Interviewer: What is the target, and where does the binder sit?

Designer: It is the BRCT domain of DNA ligase from Streptococcus pneumoniae. The binder, a nanobody, lies across a patch of helix, strand and adjoining loops. All structures and outcomes here are computed, not measured.

Interviewer: The target sequence is: VADAALSGLTVVLTGKLERLKRSEAKSKLESLGAKVTGSISKKTDLVVVGADAGSKLQKAQELGIQVRDEAWLESL

The starting nanobody is: QVQLQESGGGLVQAGGSLRLSCAAAGRTSSISFVGWFRQAPGKEREFVGTMFLSSGITYYADSVKGRFIISRDNAKNTVYLQMNSLKPEDTAVYYCAAQDLNALRPRGAYYWGQGTQVTVSS

Numbering runs sequentially along each chain, not by an antibody scheme. The first trial makes the binder substitutions Thr50→Glu and Ser55→Ala in CDR2. Is the variant better, worse or the same?

Designer: Far worse, by prediction, so the starting design remains the current lead. Thr50 rests against target Gln61, and Ser55 hydrogen-bonds to target Asp69. The variant has no reliable placement. Either the added charge or the lost hydroxyl could be responsible.

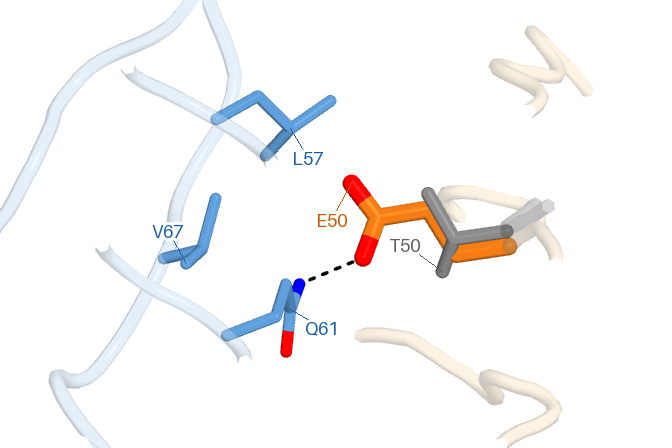
Thr50→Glu, with the old side chain gray, the new one orange, and target Leu57, Gln61 and Val67 blue. Here and below, any dashes link polar atoms that lie close in one sampled model; the text goes by what most predictions agree on, which may be fewer bonds.

Interviewer: Do Ser54→Lys and Tyr59→Thr, also in CDR2, leave affinity intact?

Designer: No, predicted affinity drops sharply. Ser54 bonds to target Asp69, while Tyr59 covers target Val49, Gly50, Ala51 and Leu57 and bonds to that glycine's backbone. Threonine probably cannot span this patch, but with paired changes and an uncertain pose, neither takes the blame alone.

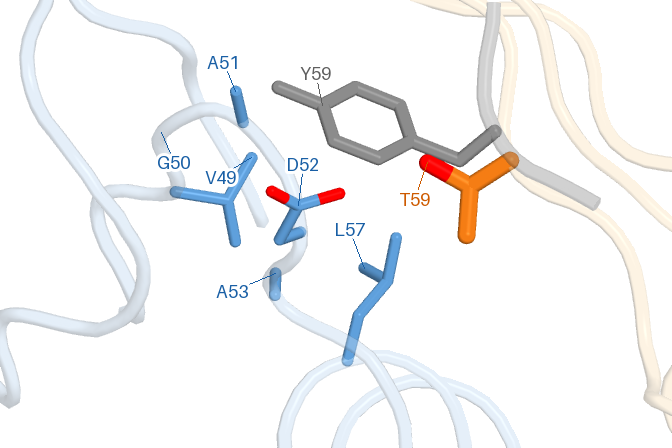
Tyr59→Thr beside target Val49, Gly50, Ala51 and Leu57.

Interviewer: Does Phe52→Tyr weaken or strengthen binding?

Designer: It greatly weakens predicted binding. This CDR2 ring lies against target Val49, Leu57, Val67, Arg68 and Asp69. No dependable pose emerges for tyrosine, whose hydroxyl may fit poorly in that partly greasy spot.

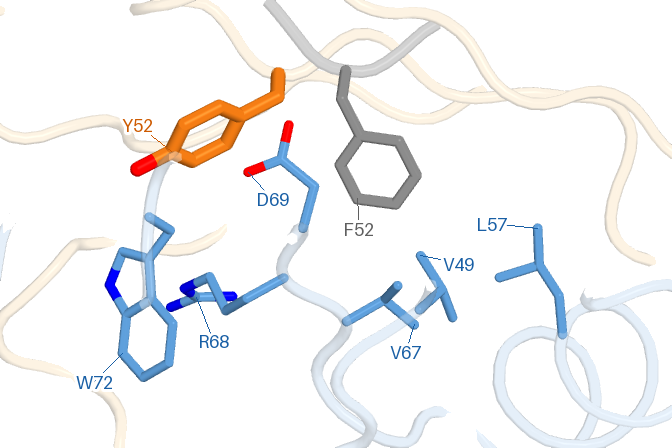
Phe52→Tyr among target Val49, Leu57, Val67, Arg68 and Asp69.

Interviewer: Compare Tyr110→Asp, in CDR3, with the current lead. Which binds more tightly?

Designer: The current lead, by a wide predicted margin. Tyr110 touches target Gln61 and Gly64 and bonds to the backbone of target Ile65. A short, charged aspartate may forfeit that support in this design, though the variant cannot be placed with certainty.

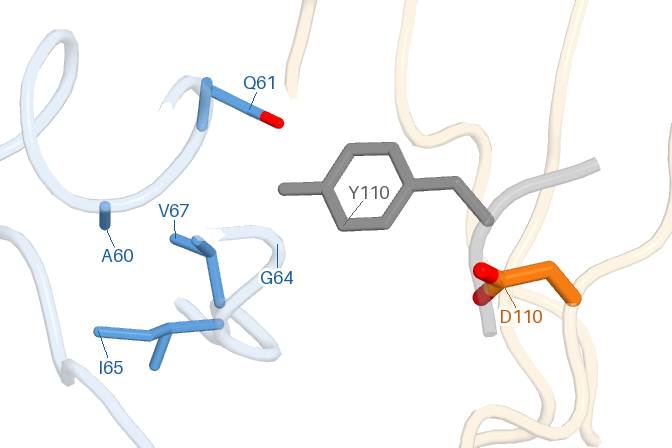
Tyr110→Asp near target Gln61, Gly64 and Ile65.

Interviewer: What does Tyr110→His do to affinity?

Designer: It leaves predicted affinity about level and is not kept. Histidine gives up target Gln61 but touches target Gly64 and Ile65, bonding to both backbones. A smaller polar ring apparently does comparable work.

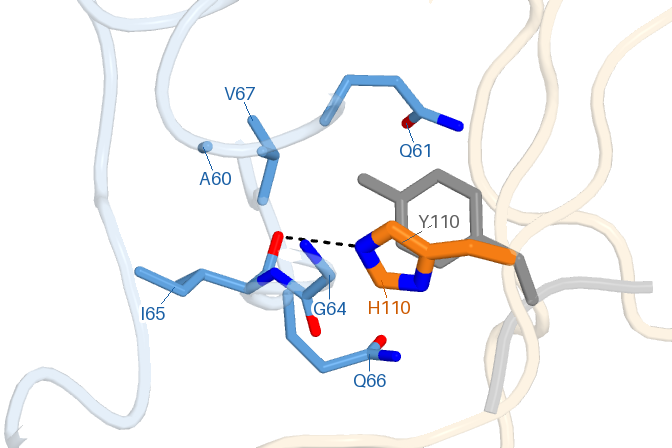
Tyr110→His near target Gln61, Gly64 and Ile65.

Interviewer: Is binding worse or better with Arg107→Lys and Tyr110→Leu in CDR3?

Designer: Much worse in the prediction, with no trustworthy pose. Arg107 bonds to the backbone of target Thr44. Lysine may not reproduce that geometry, and leucine cannot make tyrosine's side-chain hydrogen bond, but their effects are not separated.

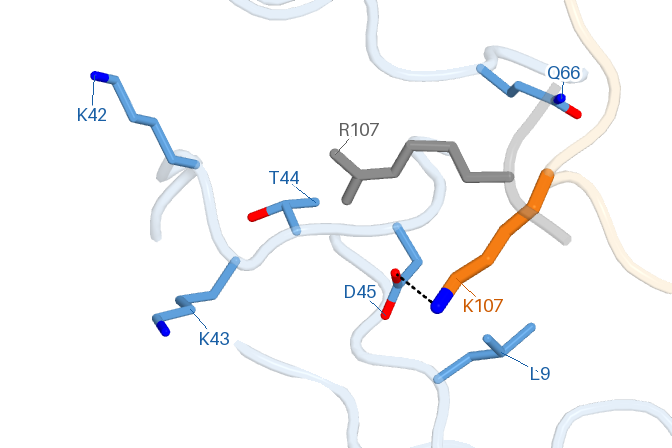
Arg107→Lys near target Lys42, Thr44 and Asp45.

Interviewer: Is Ala103→Arg, in CDR3, better, worse or the same?

Designer: Better, as computed, and it joins the current lead. Alanine's backbone bonds to target Gln66, whereas arginine only grazes target Gln66 and Arg68. Binder Tyr110 gains packing against target Ile65, but the contacts do not clearly explain the improvement.

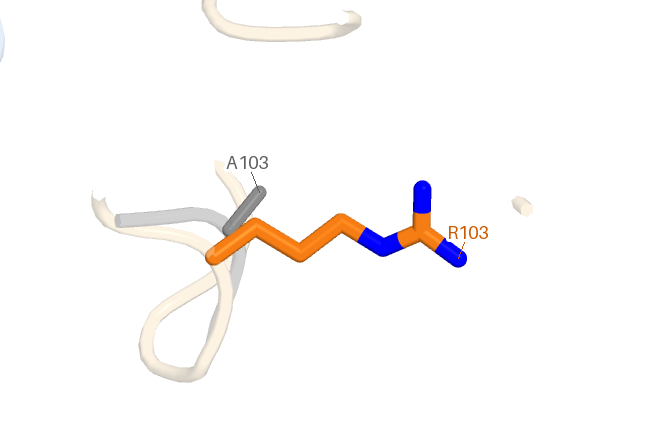
Ala103→Arg, with no target residue close enough to draw.

Interviewer: Do Phe33→Asn in CDR1 and Asp100→Leu in CDR3 leave affinity unchanged?

Designer: No, predicted affinity increases, and both carry forward. Phe33 leans on target Val67, while asparagine hydrogen-bonds to its backbone. Position 100 keeps its backbone bond to target Arg68. Binder Gln99 gains a bond to the backbone of target Ile65, and binder Arg107 to those of target Ser41 and Lys42, although some packing elsewhere goes. The richer bonding may explain the gain, but neither substitution earns separate credit.

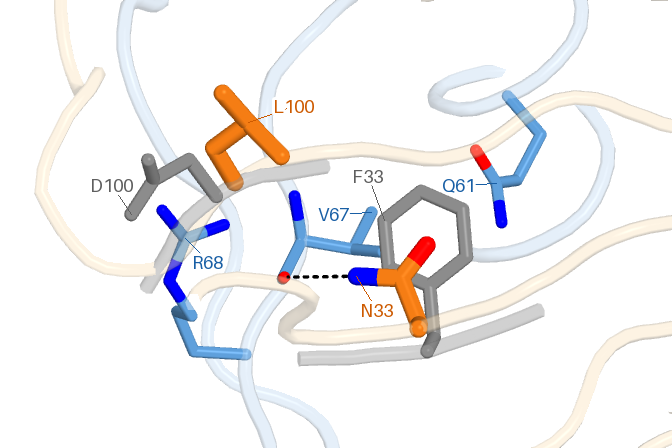
Phe33→Asn and Asp100→Leu with target Gln61, Val67 and Arg68.

Interviewer: Does Ser32→Ala, in CDR1, weaken or strengthen binding?

Designer: Neither; predicted binding is about steady, and serine stays. Both residues rest against target Arg68, suggesting the hydroxyl adds little.

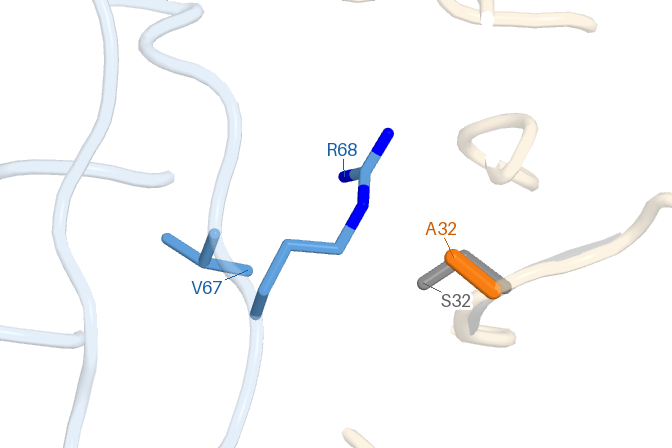
Ser32→Ala beside target Val67 and Arg68.

Interviewer: Which binds more tightly, the Leu100→Phe variant or the current lead?

Designer: The current lead is predicted to. The backbone bond to target Arg68 survives, but binder Arg107 loses its bond to target Ser41 and its packing against target Lys42 and Ile65. The bulkier ring may act indirectly by shifting CDR3.

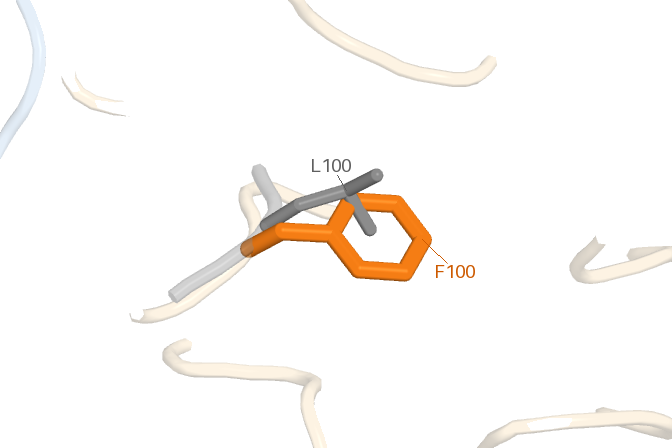
Leu100→Phe, with no target residue near enough to show.

Interviewer: What do Leu104→Ile and Arg107→Leu in CDR3 do to affinity?

Designer: They reduce predicted affinity. Isoleucine keeps Leu104's contact with target Leu9. Arg107, however, bonds to the backbones of target Ser41, Lys42 and Thr44, while leucine merely brushes target Asp45. Those lost bonds are a plausible cause, though this trial does not isolate them.

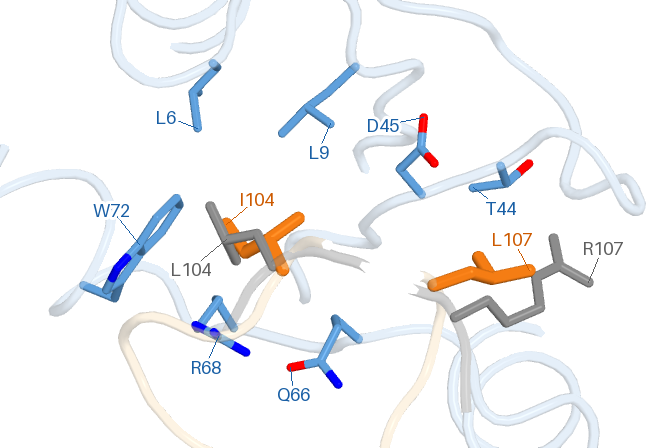
Leu104→Ile and Arg107→Leu with target Leu9, Thr44 and Asp45.

Interviewer: Is binding worse or better with Arg107→Leu alone?

Designer: Far worse, by prediction. Leucine settles against target Asp45 and Gln66, but its side chain cannot donate arginine's hydrogen bonds. Binder Leu101, Arg103 and Gly108 also lose backbone bonds, though Gly108 finds another. Arginine appears to anchor CDR3. Why the preceding pair suffers less is unclear.

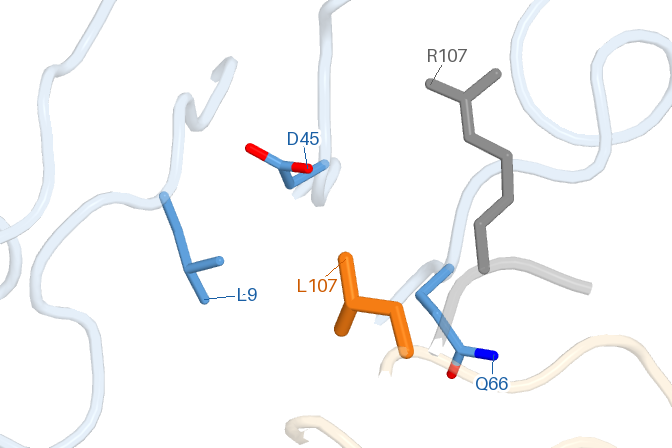
Arg107→Leu near target Leu9, Asp45 and Gln66, with the old binder laid onto the new pose.

Interviewer: Is Leu101→Phe better, worse or the same as the current lead?

Designer: Predicted binding is far worse. Leu101 bonds through its backbone to target Arg68; phenylalanine instead lies against target Arg68 and Trp72. Despite some new contacts, binder Arg103 and Arg107 lose bonds to target Gln66 and Ser41 respectively, and binder Leu104 leaves target Leu9. Accommodating the ring seems to disturb the loop.

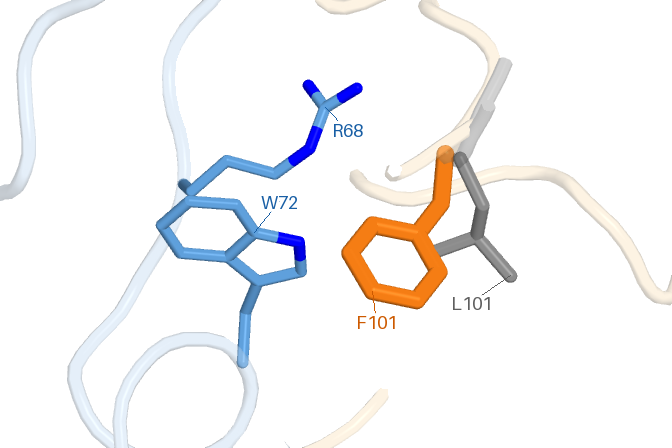
Leu101→Phe beside target Arg68 and Trp72.

Interviewer: Do Thr50→Ile in CDR2 and Gln99→Lys in CDR3 leave affinity intact?

Designer: No, computed affinity falls steeply, and the pose is unresolved. Thr50 only skims target Leu57 and Gln61, while Gln99 bonds to the backbones of target Ile65 and Val67. An amide both donates and accepts hydrogen bonds, whereas lysine only donates. That may matter, but isoleucine could also contribute.

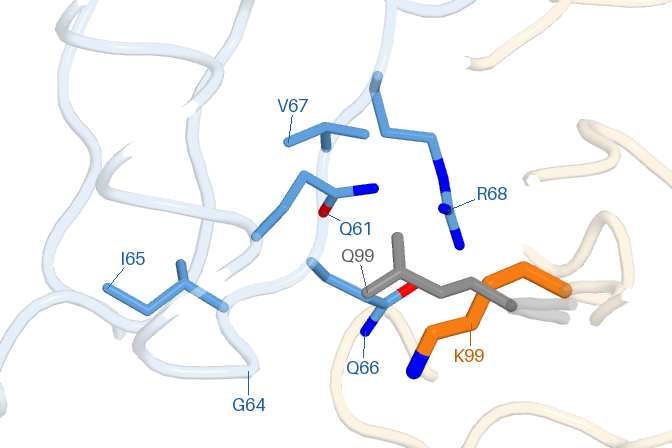
Gln99→Lys near target Ile65, Gln66 and Val67.

Interviewer: Does Tyr110→Asp weaken or strengthen binding in the current lead?

Designer: It strengthens predicted binding and is kept. Tyrosine here bonds to target Gln61 and touches target Gly64; aspartate bonds to target Gln66 instead. Binder Arg103 loses its backbone bond to that glutamine, while binder Arg105 gains a salt bridge with target Asp45. The same substitution does far worse in the starting design, so Asn33, Leu100 and Arg103, in some combination, change what suits this position. Perhaps a better-anchored loop no longer needs the ring.

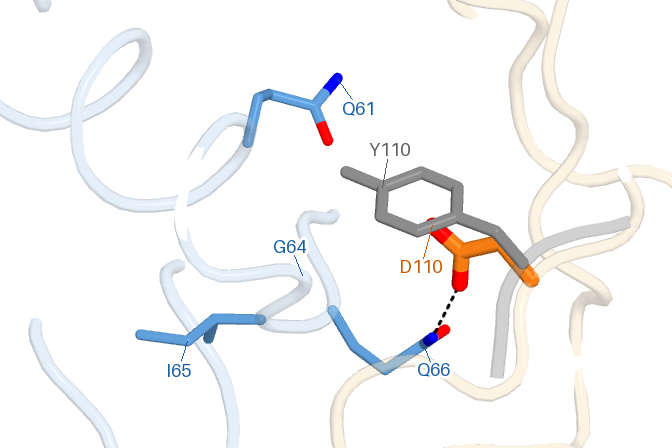
Tyr110→Asp with target Gln61, Gly64, Ile65 and Gln66.

Interviewer: Compare Phe52→Trp with the current lead. Which binds more tightly?

Designer: The current lead, according to the prediction. Tryptophan keeps phenylalanine's partners, adds target Leu57 and bonds to the backbone of target Val67. But binder Tyr59 loses packing against target Val49 and Gly50, so the larger ring may gain at its neighbor's expense.

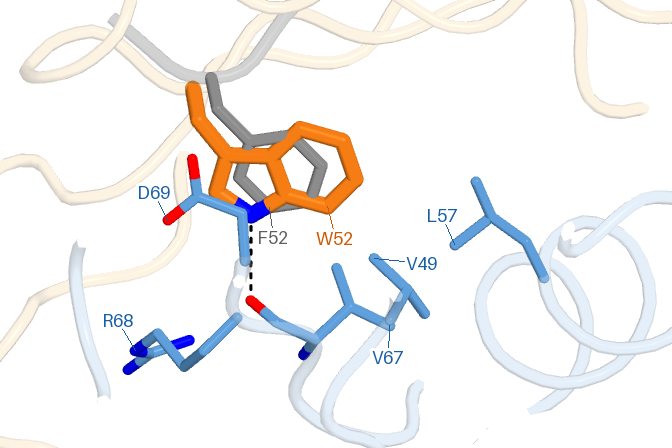
Phe52→Trp among target Val49, Leu57, Val67, Arg68 and Asp69.

Interviewer: What do Leu101→Val and Leu104→Ser do to affinity?

Designer: They greatly reduce expected affinity. Valine retains the backbone bond to target Arg68. Leu104 covers target Leu9 and Trp72, whereas serine makes no lasting contact. Losing that hydrophobic cover could be costly, though valine's share is unknown.

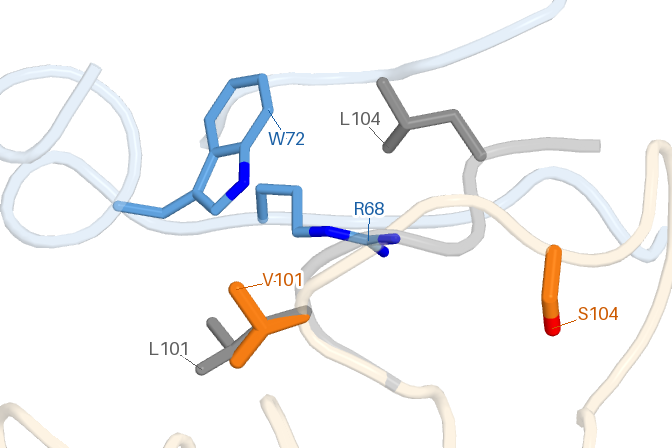
Leu104→Ser and Leu101→Val near target Arg68 and Trp72, with the old binder laid onto the new pose.

Interviewer: Is binding worse or better with Phe52→Ile?

Designer: Much worse, as modelled. Isoleucine keeps target Val67 and Asp69 but loses target Val49 and Arg68. In the binder framework, Phe37 leaves target Gln61 and Phe47 loses its backbone bond to target Glu62. A smaller, branched side chain apparently cannot replace the flat ring.

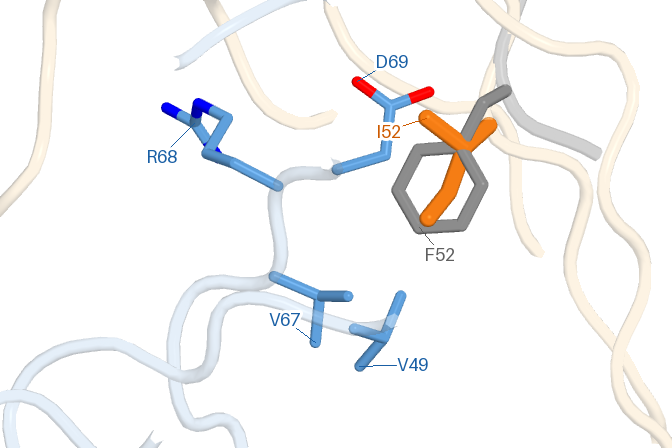
Phe52→Ile among target Val49, Val67, Arg68 and Asp69.

Interviewer: Which design is best overall?

Designer: The one carrying Phe33→Asn, Asp100→Leu, Ala103→Arg and Tyr110→Asp. It is predicted to bind far better than the start, with a well-defined interface.

Its sequence is: QVQLQESGGGLVQAGGSLRLSCAAAGRTSSISNVGWFRQAPGKEREFVGTMFLSSGITYYADSVKGRFIISRDNAKNTVYLQMNSLKPEDTAVYYCAAQLLNRLRPRGADYWGQGTQVTVSS

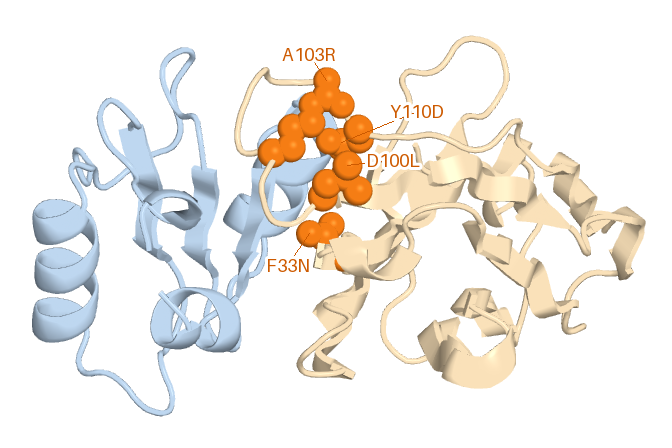
The final complex, with the target pale blue, the binder pale orange and the substituted side chains as orange spheres.

Interviewer: What does this target want from a binder?

Designer: The predictions favor polar side chains that reach its exposed backbone: binder Arg107 at target Ser41, Lys42 and Thr44, and the amides of binder Asn33 and Gln99 around target Val67. They also favor well-fitted hydrophobic packing. Phenylalanine at binder position 52 beats tyrosine, tryptophan and isoleucine. Binder Tyr59 covers target Val49 and Leu57, binder Leu104 covers target Leu9 and Trp72, and binder Ser55 bonds to target Asp69, although these, like positions 33 and 99, change only in pairs. The untested framework residues Phe37 and Phe47 meet the helix around target Gln61.

The predictions disfavor phenylalanine at binder positions 100 and 101, and leucine in place of Arg107. Binder position 110 depends on its surroundings: tyrosine or histidine suits the starting design, while aspartate is favored with the other retained substitutions in place.